# Reading an Antibody Interface on a Phage Tail Assembly Protein

The target is a phage tail assembly protein from Alteromonadales; the sequence shown may be one domain of it. The binder is an antibody Fv, numbered sequentially along each chain.

Target: MTEIIKLTFPVTVDGHEYAELNMRRPKVRDRLMVDKADISESESEIRYFSHLCEVSPDIIEELDWSDFVKLREALQAFLVSRPSV

Starting design: VH: DVQLQESGPSLVKPSQTLSLTCSVTGDSITRYWWSWIRKFPGNRLEYMGYVNNKGNTYYNPSLKSRISITRDTSKNQYYLDLNSVTTEDTATYYCANRHDDYWGQGTLVTVSA VL: DIVLTQSPATLSVTPGNSVSLSCRASQSILSLLHWYQQKSHESPRLLIKFASQLESGIPSRFSGSGSGTDFTLSINSVETEDFGMYFCQQGDTSLFTFGGGTKLEIK

Predicted starting complex, target first:
Amino acid sequence: MTEIIKLTFPVTVDGHEYAELNMRRPKVRDRLMVDKADISESESEIRYFSHLCEVSPDIIEELDWSDFVKLREALQAFLVSRPSV
Amino acid sequence: DVQLQESGPSLVKPSQTLSLTCSVTGDSITRYWWSWIRKFPGNRLEYMGYVNNKGNTYYNPSLKSRISITRDTSKNQYYLDLNSVTTEDTATYYCANRHDDYWGQGTLVTVSA
Amino acid sequence: DIVLTQSPATLSVTPGNSVSLSCRASQSILSLLHWYQQKSHESPRLLIKFASQLESGIPSRFSGSGSGTDFTLSINSVETEDFGMYFCQQGDTSLFTFGGGTKLEIK
Repeated sequence: MTEIIKLTFPVTVDGHEYAELNMRRPKVRDRLMVDKADISESESEIRYFSHLCEVSPDIIEELDWSDFVKLREALQAFLVSRPSV
Repeated sequence: DVQLQESGPSLVKPSQTLSLTCSVTGDSITRYWWSWIRKFPGNRLEYMGYVNNKGNTYYNPSLKSRISITRDTSKNQYYLDLNSVTTEDTATYYCANRHDDYWGQGTLVTVSA
Repeated sequence: DIVLTQSPATLSVTPGNSVSLSCRASQSILSLLHWYQQKSHESPRLLIKFASQLESGIPSRFSGSGSGTDFTLSINSVETEDFGMYFCQQGDTSLFTFGGGTKLEIK
């Protein structure tokens, strides 16, 4: 299951324009894989979204802040979601 | 398709500046992030840095005081300048886009007296 | 810097047999691991991105697996055109780093 996040401010990185991102539903193991000893919480969050959206961190770092907030909101929606059936 | 070709001197003397050009065809360089990568004798690859589509640069910290990557959008070219070279800078130099799906053929640069 | 350790350094194989090449990262790089092939006198060619995504035009006998720190490139039924160097590369940090390579050669 994925959530489509439409970007108000599309980003172009390395010849590809991203007008949307697709975030897959996270599992506990996704959090375990993101942690690094020597990085900030903000850097960890960028890696987390990079992992869940399957894009280079370069794309996440180039997002407008308002679109980055949409990623946070999509993640929160997964935490309260219920199975459709 | 995007094609890349390196050009520049094959021999540079120690303490001089190594200057290379990457000529890009098939698309505008303003759509991509551009890298320089080198391969040392013994097959070790080293990422040297990039310039992004807005002209901002990132450099390998081991090279930061010596390296400059620039571009000329009107010529559809980007450049490597590496200052104060030593024999340890002898390598094959490649231009490539940031995510490395387009590579030049590589140019061997030898640094010797 | 993230260190990538490839093993073995050299792998001898008879065409038709299958092989696996290992790449181990010094810290988690999620799935941000890419595989390149470089034949003599050629530039590197991207085979697999994001650990397991086969690039367009690459034969299906190539596959990749792994995440975190341990990654594998598999070549099913090696062909004579597959001999050469194989490099892994991590894309998790601004400074990309490469493994030392595995040379795949005819036995």

No binding has been measured here: the structures and the outcomes below all come from computation.

## CDR-L1, CDR-L3 and the tip of CDR-H1

Would the light-chain Leu32Phe/Asp92Trp variant be a stronger or a weaker candidate for binding the target than the starting design?

Prediction: Neither; it seems equivalent, and the starting design stays the reference. Light-chain Leu32 rests on target Pro57, and Phe32 keeps that contact while adding Ser50. Light-chain Asp92 forms a salt bridge with target Arg47; Trp92 gives that up, but lies against Arg47 and Ile39. Broad aromatic contact may offset the lost charge pair, though the two edits can't be separated.

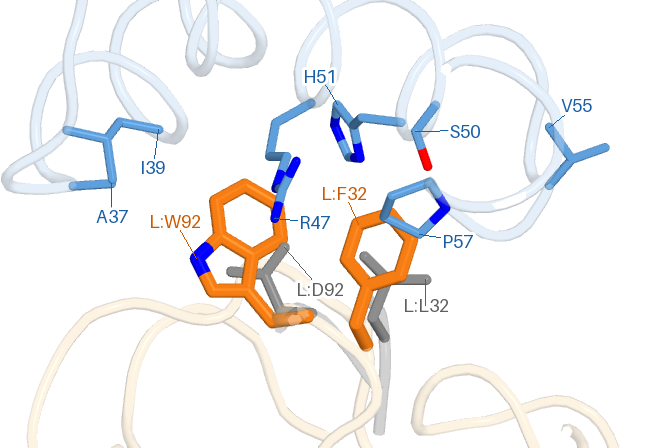
Light-chain Leu32Phe/Asp92Trp near target Arg47, Ser50 and Pro57, with old side chains gray, new ones orange and target residues blue. These views use one predicted model apiece and draw its polar contacts as dashes; a bond that most other predictions lack is treated as absent in the text.

Heavy-chain Arg31Gly with light-chain Gly91Arg: keep or toss, binding-wise?

Prediction: Toss; binding worsens by a wide margin. In the starting design, the side chain and backbone of heavy-chain Arg31 both hydrogen-bond to target Gly15. Glycine has no side chain to do its share, and it may also loosen the loop. Light-chain Gly91 sits at the edge of target Pro57, where arginine is far bulkier. The model can't place this candidate reliably, so the blame can't be divided.

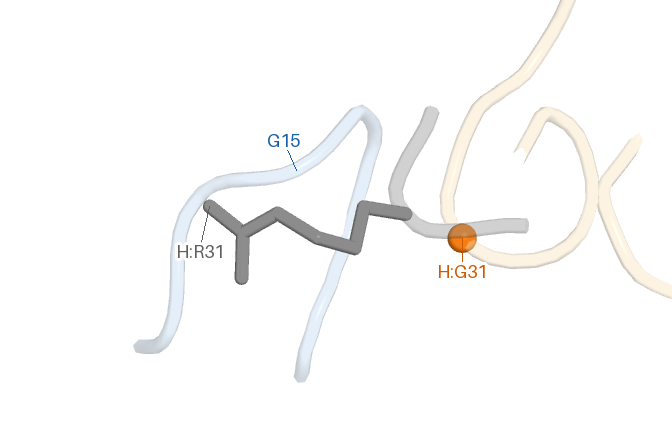
Heavy-chain Arg31Gly beside target Gly15.

Is the heavy-chain Trp33Tyr/light-chain Leu30Val variant going to bind the target worse?

Prediction: No, about equally. Heavy-chain Trp33 packs against target Val13, Asp58 and Glu62, and its backbone hydrogen-bonds to Asp14. Tyr33 keeps all of this except the Glu62 contact. Light-chain Leu30 touches target Met33, Val34, Arg47 and His51; the shorter Val30 keeps only Val34 and His51. Tyrosine probably preserves enough aromatic surface, but a small effect from either edit could be hidden by the other. The starting design remains the reference.

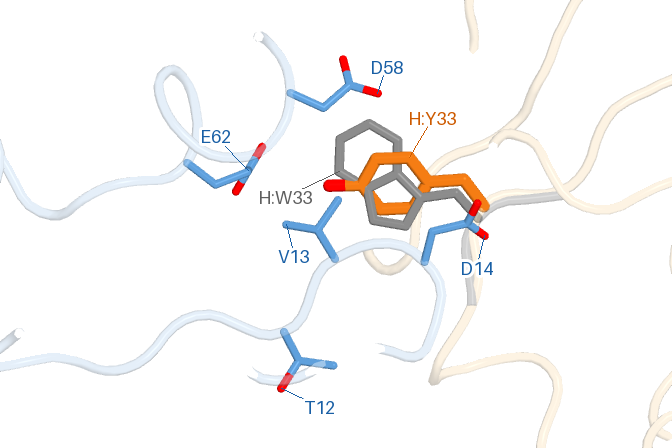
Heavy-chain Trp33Tyr near target Val13, Asp14, Asp58 and Glu62.

## Light-chain position 30 in CDR-L1

Imagine a version of this binder that differs from the best design so far only by light-chain Leu30Tyr/Ser31Leu. How would its affinity for the target compare?

Prediction: Higher affinity than the reference, so both edits are carried forward. Light-chain Leu30 makes purely nonpolar contacts. Tyr30 hydrogen-bonds to target Arg24 and Glu54 and packs on Arg24 and His51. Light-chain residue 31 stays at the margin, shifting from near target His51 to near Glu54. A side chain both aromatic and polar plausibly suits this mixed, charged surface, but the pair was tried together.

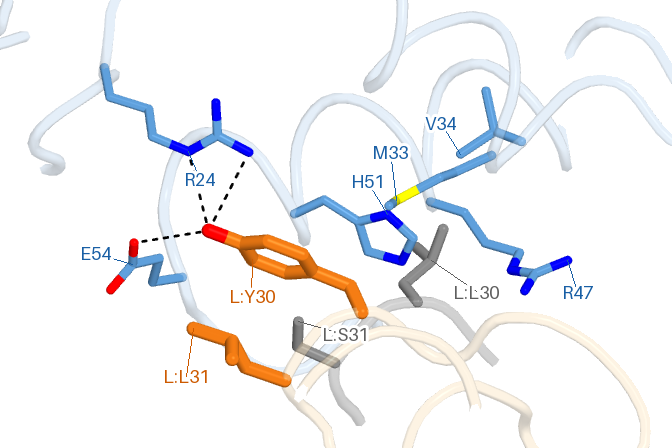
Light-chain Leu30Tyr/Ser31Leu near target Arg24, His51 and Glu54.

What does heavy-chain Arg31Ser/light-chain Tyr30Gln do to how well the binder recognises the target?

Prediction: Recognition suffers. Heavy-chain Ser31 keeps the backbone bond to target Gly15 but loses the one made by the arginine side chain. Light-chain Gln30 leaves target Arg24 and Glu54 and settles on Val34 and Arg47. Glutamine is polar but has no ring, which may be why it can't stand in for tyrosine. How much each edit costs is unresolved.

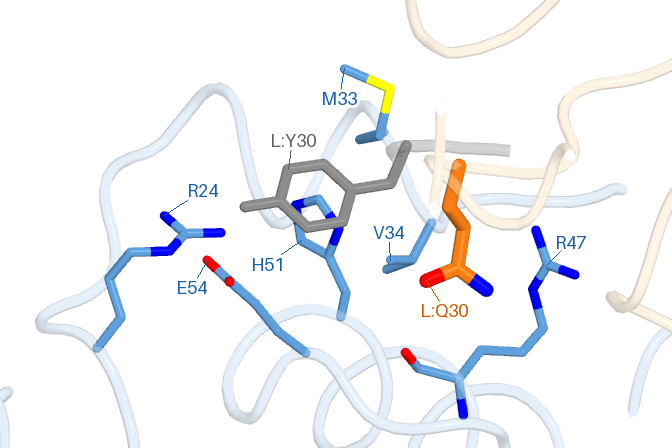
Light-chain Tyr30Gln near target Arg24, Val34, Arg47 and Glu54.

Would the light-chain Tyr30Val variant be a stronger or a weaker candidate for binding the target?

Prediction: Weaker, it seems. This edit stands alone, so it tests the tyrosine directly. Light-chain Val30 still packs on target His51, but the hydrogen bonds to Arg24 and Glu54 go, as does the packing on Arg24. Valine is small and nonpolar, so it likely can't satisfy those two charged neighbours. Tyr30 stays.

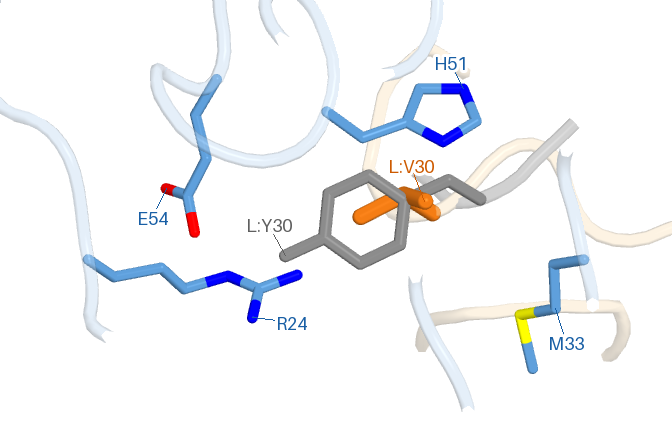
Light-chain Tyr30Val near target Arg24, His51 and Glu54.

## CDR-H3 and CDR-H1 around target Asp14 and Asp58

Heavy-chain Arg98Phe: keep or toss, binding-wise?

Prediction: Toss; binding worsens sharply. Heavy-chain Arg98 forms a salt bridge with target Asp58. Phe98 still packs on Asp58, and its backbone gains a hydrogen bond to Asp14, but the charge pairing is gone. Phenylalanine probably leaves the negative Asp58 without a suitable partner. The neighbouring heavy-chain His99 also gives up its hydrogen bond to Asp58.

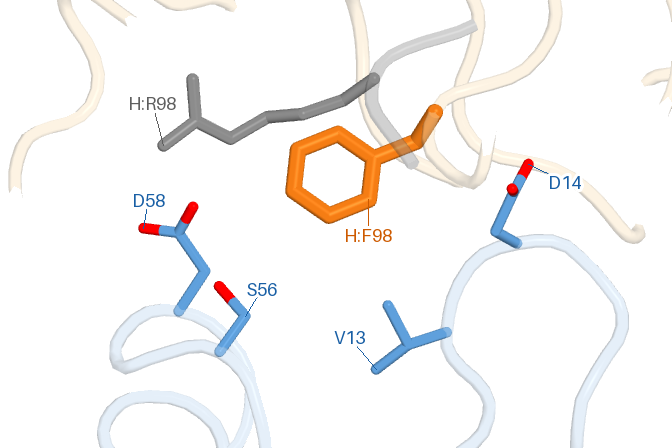
Heavy-chain Arg98Phe near target Asp14 and Asp58.

Is the heavy-chain Trp33Phe variant going to bind the target worse?

Prediction: Yes, much worse. In the best design so far, heavy-chain Trp33 packs on target Val13, Asp58 and Glu62. With Phe33 the model loses confidence in the whole arrangement, so there are no trustworthy new contacts to read. Phenylalanine is smaller than tryptophan and lacks the polar ring group that both tryptophan and tyrosine carry, which may matter beside these acids. The listed contacts don't settle the point.

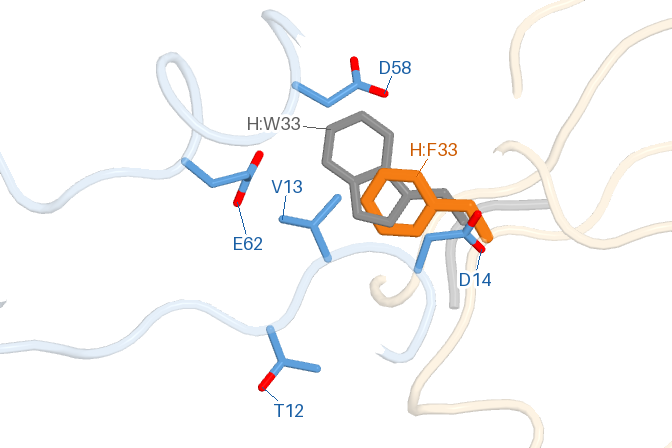
Heavy-chain Trp33Phe near target Val13, Asp14, Asp58 and Glu62.

Imagine a version of this binder that differs from the best design so far only by heavy-chain Tyr32Ser. How would its affinity for the target compare?

Prediction: Far lower affinity than the reference. Heavy-chain Tyr32 covers target Asp14 and Gly15. Serine is much smaller, and the model finds no dependable placement for this candidate. The likeliest reason is lost bulk: Ser32 is too short to cover the same surface.

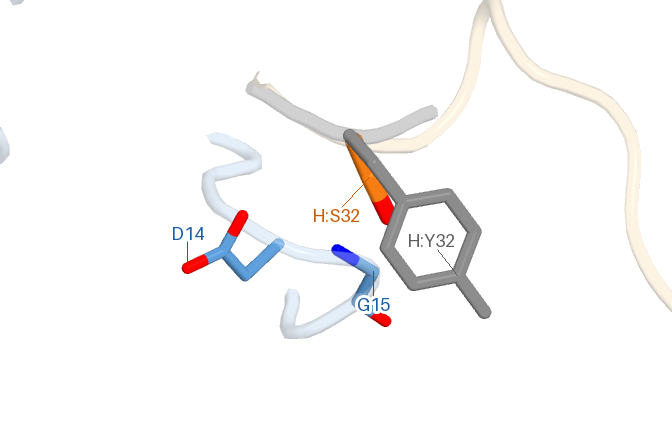
Heavy-chain Tyr32Ser beside target Asp14 and Gly15.

How would heavy-chain Arg98Tyr, paired with light-chain Gln27Tyr, affect the binder's recognition of the target?

Prediction: Recognition suffers. Heavy-chain Tyr98 reaches more residues than Arg98 did, packing on target Val13, Ser56 and Asp58 and hydrogen-bonding to Ser56 and Asp58. What it can't supply is positive charge, which probably counts for more opposite Asp58. Light-chain position 27 stays peripheral, near target Arg47, and its share of the loss is unknown.

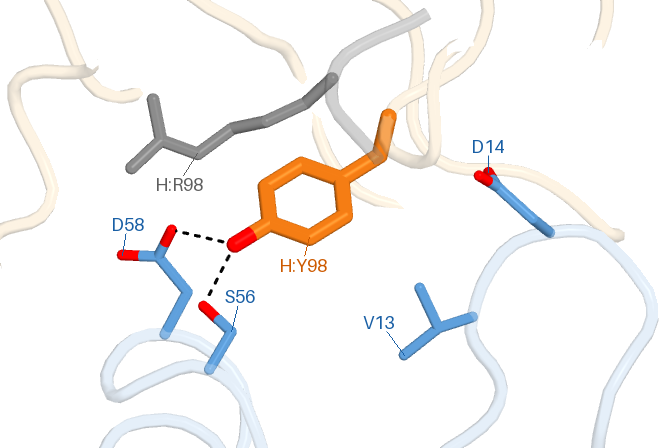
Heavy-chain Arg98Tyr near target Val13, Ser56 and Asp58.

Would the heavy-chain Tyr32Leu variant be a stronger or a weaker candidate for binding the target?

Prediction: Stronger, it seems, and Leu32 joins the best design so far. Heavy-chain Leu32 still packs on target Asp14, though no longer on Gly15, and heavy-chain Trp33 now reaches Asp14 too. A backbone bond between heavy-chain Arg31 and Gly15 disappears without spoiling the result. Position 32 seems to need nonpolar bulk rather than a ring or a hydroxyl.

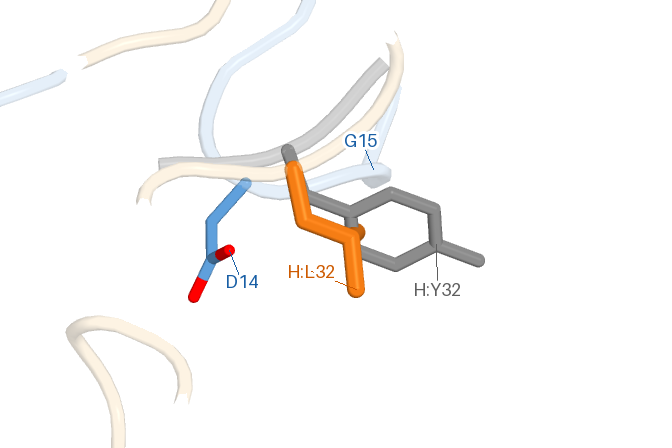
Heavy-chain Tyr32Leu beside target Asp14 and Gly15.

Heavy-chain Trp33Arg with light-chain Leu31His: keep or toss, binding-wise?

Prediction: Toss; binding worsens greatly. Heavy-chain Trp33 now packs on target Val13, Asp14, Asp58 and Glu62. Arginine's positive charge might look attractive beside three acids, yet the predicted complex becomes unreliable. Arg33 lacks the flat aromatic surface, a plausible cause. Light-chain Leu31 only grazes target Glu54, but His31 was not tested alone.

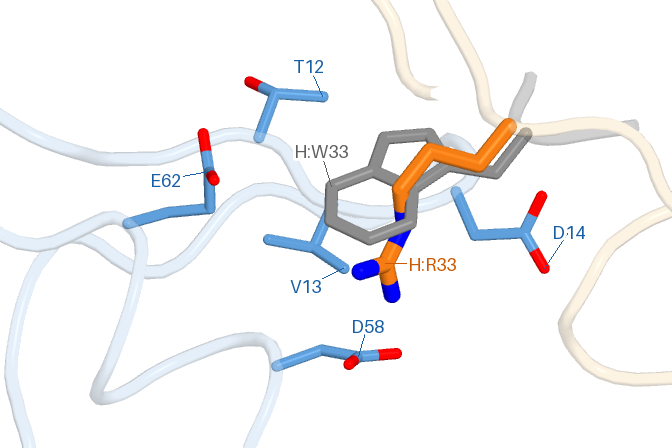
Heavy-chain Trp33Arg, laid onto the earlier design's pose, near target Val13, Asp14, Asp58 and Glu62.

## CDR-H2 and the CDR-H3 tip

Is the heavy-chain Asn53Asp variant going to bind the target worse?

Prediction: No, about equally, so Asn53 stays. Heavy-chain Asn53 lies at the fringe, just within reach of target Thr12, and Asp53 sits there in the same way. With so little contact, the added negative charge probably has little to act on. Small contact changes elsewhere do not add up to a clear difference.

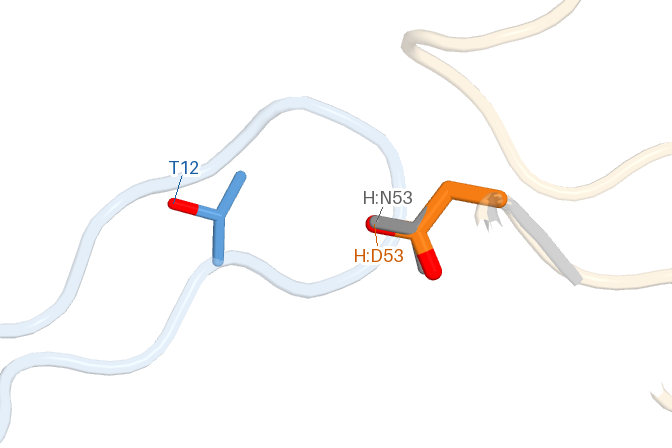
Heavy-chain Asn53Asp near target Thr12.

Imagine a version of this binder that differs from the best design so far only by heavy-chain Arg98Tyr/His99Arg. How would its affinity for the target compare?

Prediction: Much lower affinity than the reference. Heavy-chain Arg98 has its salt bridge with target Asp58, while heavy-chain His99 packs on Asp14 and hydrogen-bonds to Asp58. The edits keep one arginine in the loop but move it along by one residue. Charge in the wrong place may not compensate, although the model gives no firm pose to check, and the edits are not separated.

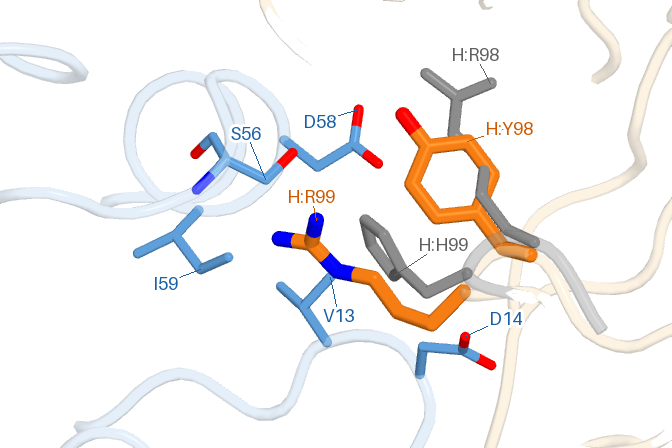
Heavy-chain Arg98Tyr/His99Arg, laid onto the earlier design's pose, near target Asp14 and Asp58.

How does heavy-chain Asn97Thr change the way the binder recognises the target?

Prediction: Recognition suffers badly. Heavy-chain Asn97 hydrogen-bonds to target Asp14 and packs against it. Threonine is also polar, but it has a hydroxyl in place of the amide and a different shape, so it may not reproduce that contact. With no reliable pose for Thr97, this remains a guess.

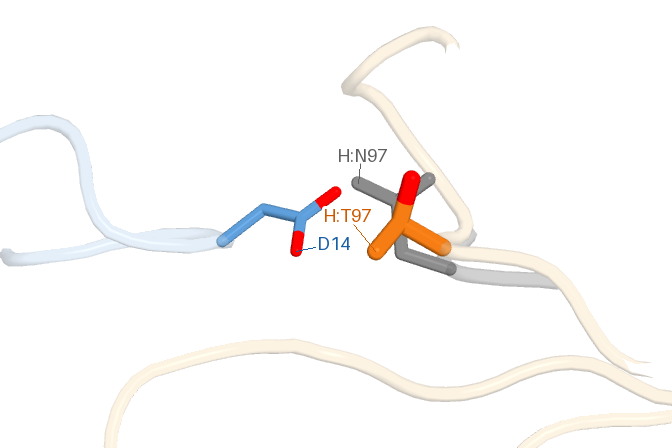
Heavy-chain Asn97Thr beside target Asp14.

## The light-chain edge

Would the light-chain Gln27Trp/Ser94Lys variant be a stronger or a weaker candidate for binding the target?

Prediction: Stronger, it seems, and both edits are kept. Light-chain Gln27 hydrogen-bonds to target Lys36 and packs on it; Trp27 trades the bond for packing on Lys36 and Ile39. Light-chain Ser94 merely skirts target Glu61, whereas Lys94 forms a salt bridge with it. Opposite charges offer a simple rationale at position 94, but the pair shares the credit.

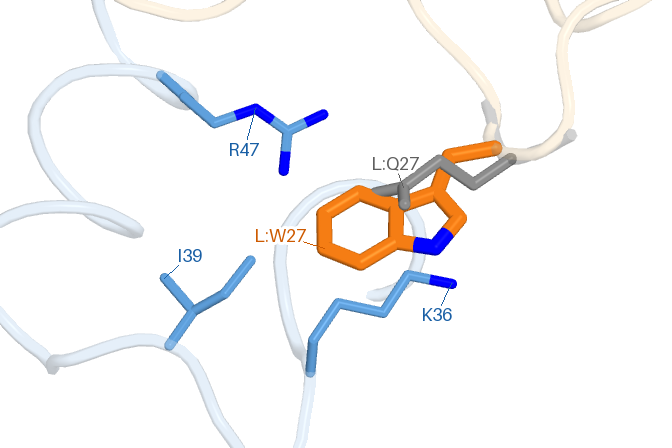
Light-chain Gln27Trp near target Lys36 and Ile39.

Light-chain Leu31Ile: keep or toss, binding-wise?

Prediction: Keep; binding improves. Light-chain Leu31 only skims target Glu54, while Ile31 packs against it. The two side chains are equally nonpolar and similar in size, so the gain probably comes from isoleucine's different branching. Ile31 enters the best design so far.

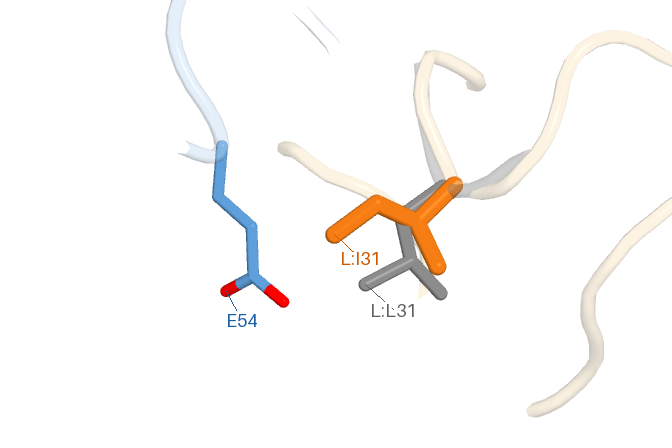
Light-chain Leu31Ile beside target Glu54.

Is the light-chain Asp92Val variant going to bind the target worse?

Prediction: Yes, far worse. Light-chain Asp92 now pairs with target Arg47 through a salt bridge and also hydrogen-bonds to His51. Val92 packs on Arg47 but can do neither of those things. Losing a negative charge beside a positive residue is the likely cause, and Asp92 stays.

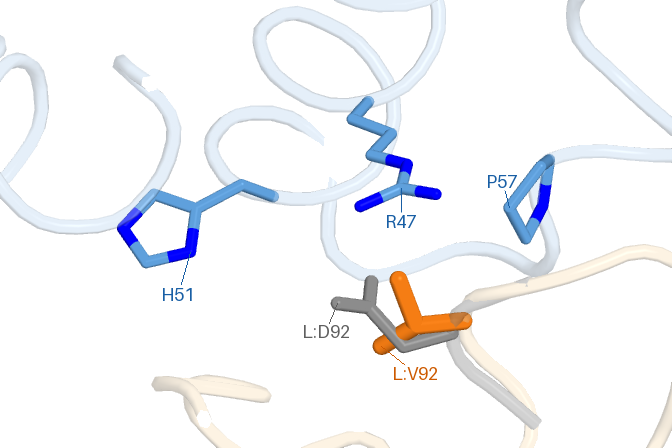
Light-chain Asp92Val near target Arg47 and His51.

## The final design

The overall best is the design with heavy-chain Tyr32Leu and light-chain Gln27Trp, Leu30Tyr, Ser31Ile and Ser94Lys. It is predicted to be far better than the starting design.

Final design: VH: DVQLQESGPSLVKPSQTLSLTCSVTGDSITRLWWSWIRKFPGNRLEYMGYVNNKGNTYYNPSLKSRISITRDTSKNQYYLDLNSVTTEDTATYYCANRHDDYWGQGTLVTVSA VL: DIVLTQSPATLSVTPGNSVSLSCRASWSIYILLHWYQQKSHESPRLLIKFASQLESGIPSRFSGSGSGTDFTLSINSVETEDFGMYFCQQGDTKLFTFGGGTKLEIK

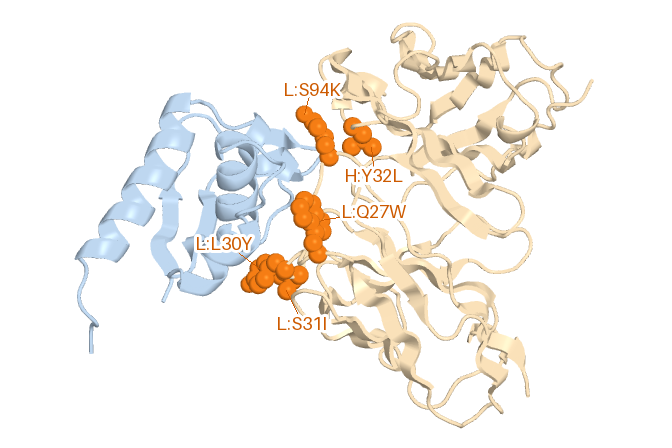
The whole final complex, with the target pale blue, the binder pale orange, and the side chains that differ from the start shown as orange spheres.

## What this target wants from a binder

The predictions favor a heavy chain built around two target acids, Asp14 and Asp58. Position 98 wants arginine: tyrosine and phenylalanine both fared worse, though tyrosine was never tried alone. Position 97 favors asparagine over threonine. His99 touches both acids, but its own value has not been isolated. Position 33 wants tryptophan, perhaps tyrosine; phenylalanine is predicted to be costly, and arginine was too in a paired edit. Position 32 wants nonpolar bulk, with leucine ahead of tyrosine and serine far behind.

On the light chain, the predictions favor tyrosine at position 30, between target Arg24 and Glu54, and isoleucine at 31. Position 92 wants aspartate facing target Arg47. Valine there is predicted to be very poor, while tryptophan broke even alongside another edit. Tryptophan at 27 and lysine at 94, opposite target Glu61, look useful as a pair.

What to avoid follows from this: shrinking the side chains that cover Asp14, removing the charges that face Asp58 and Arg47, or assuming that any positive charge near the acids will help. Edits at the fringe, such as heavy-chain position 53, are predicted to matter little unless they create a real new contact.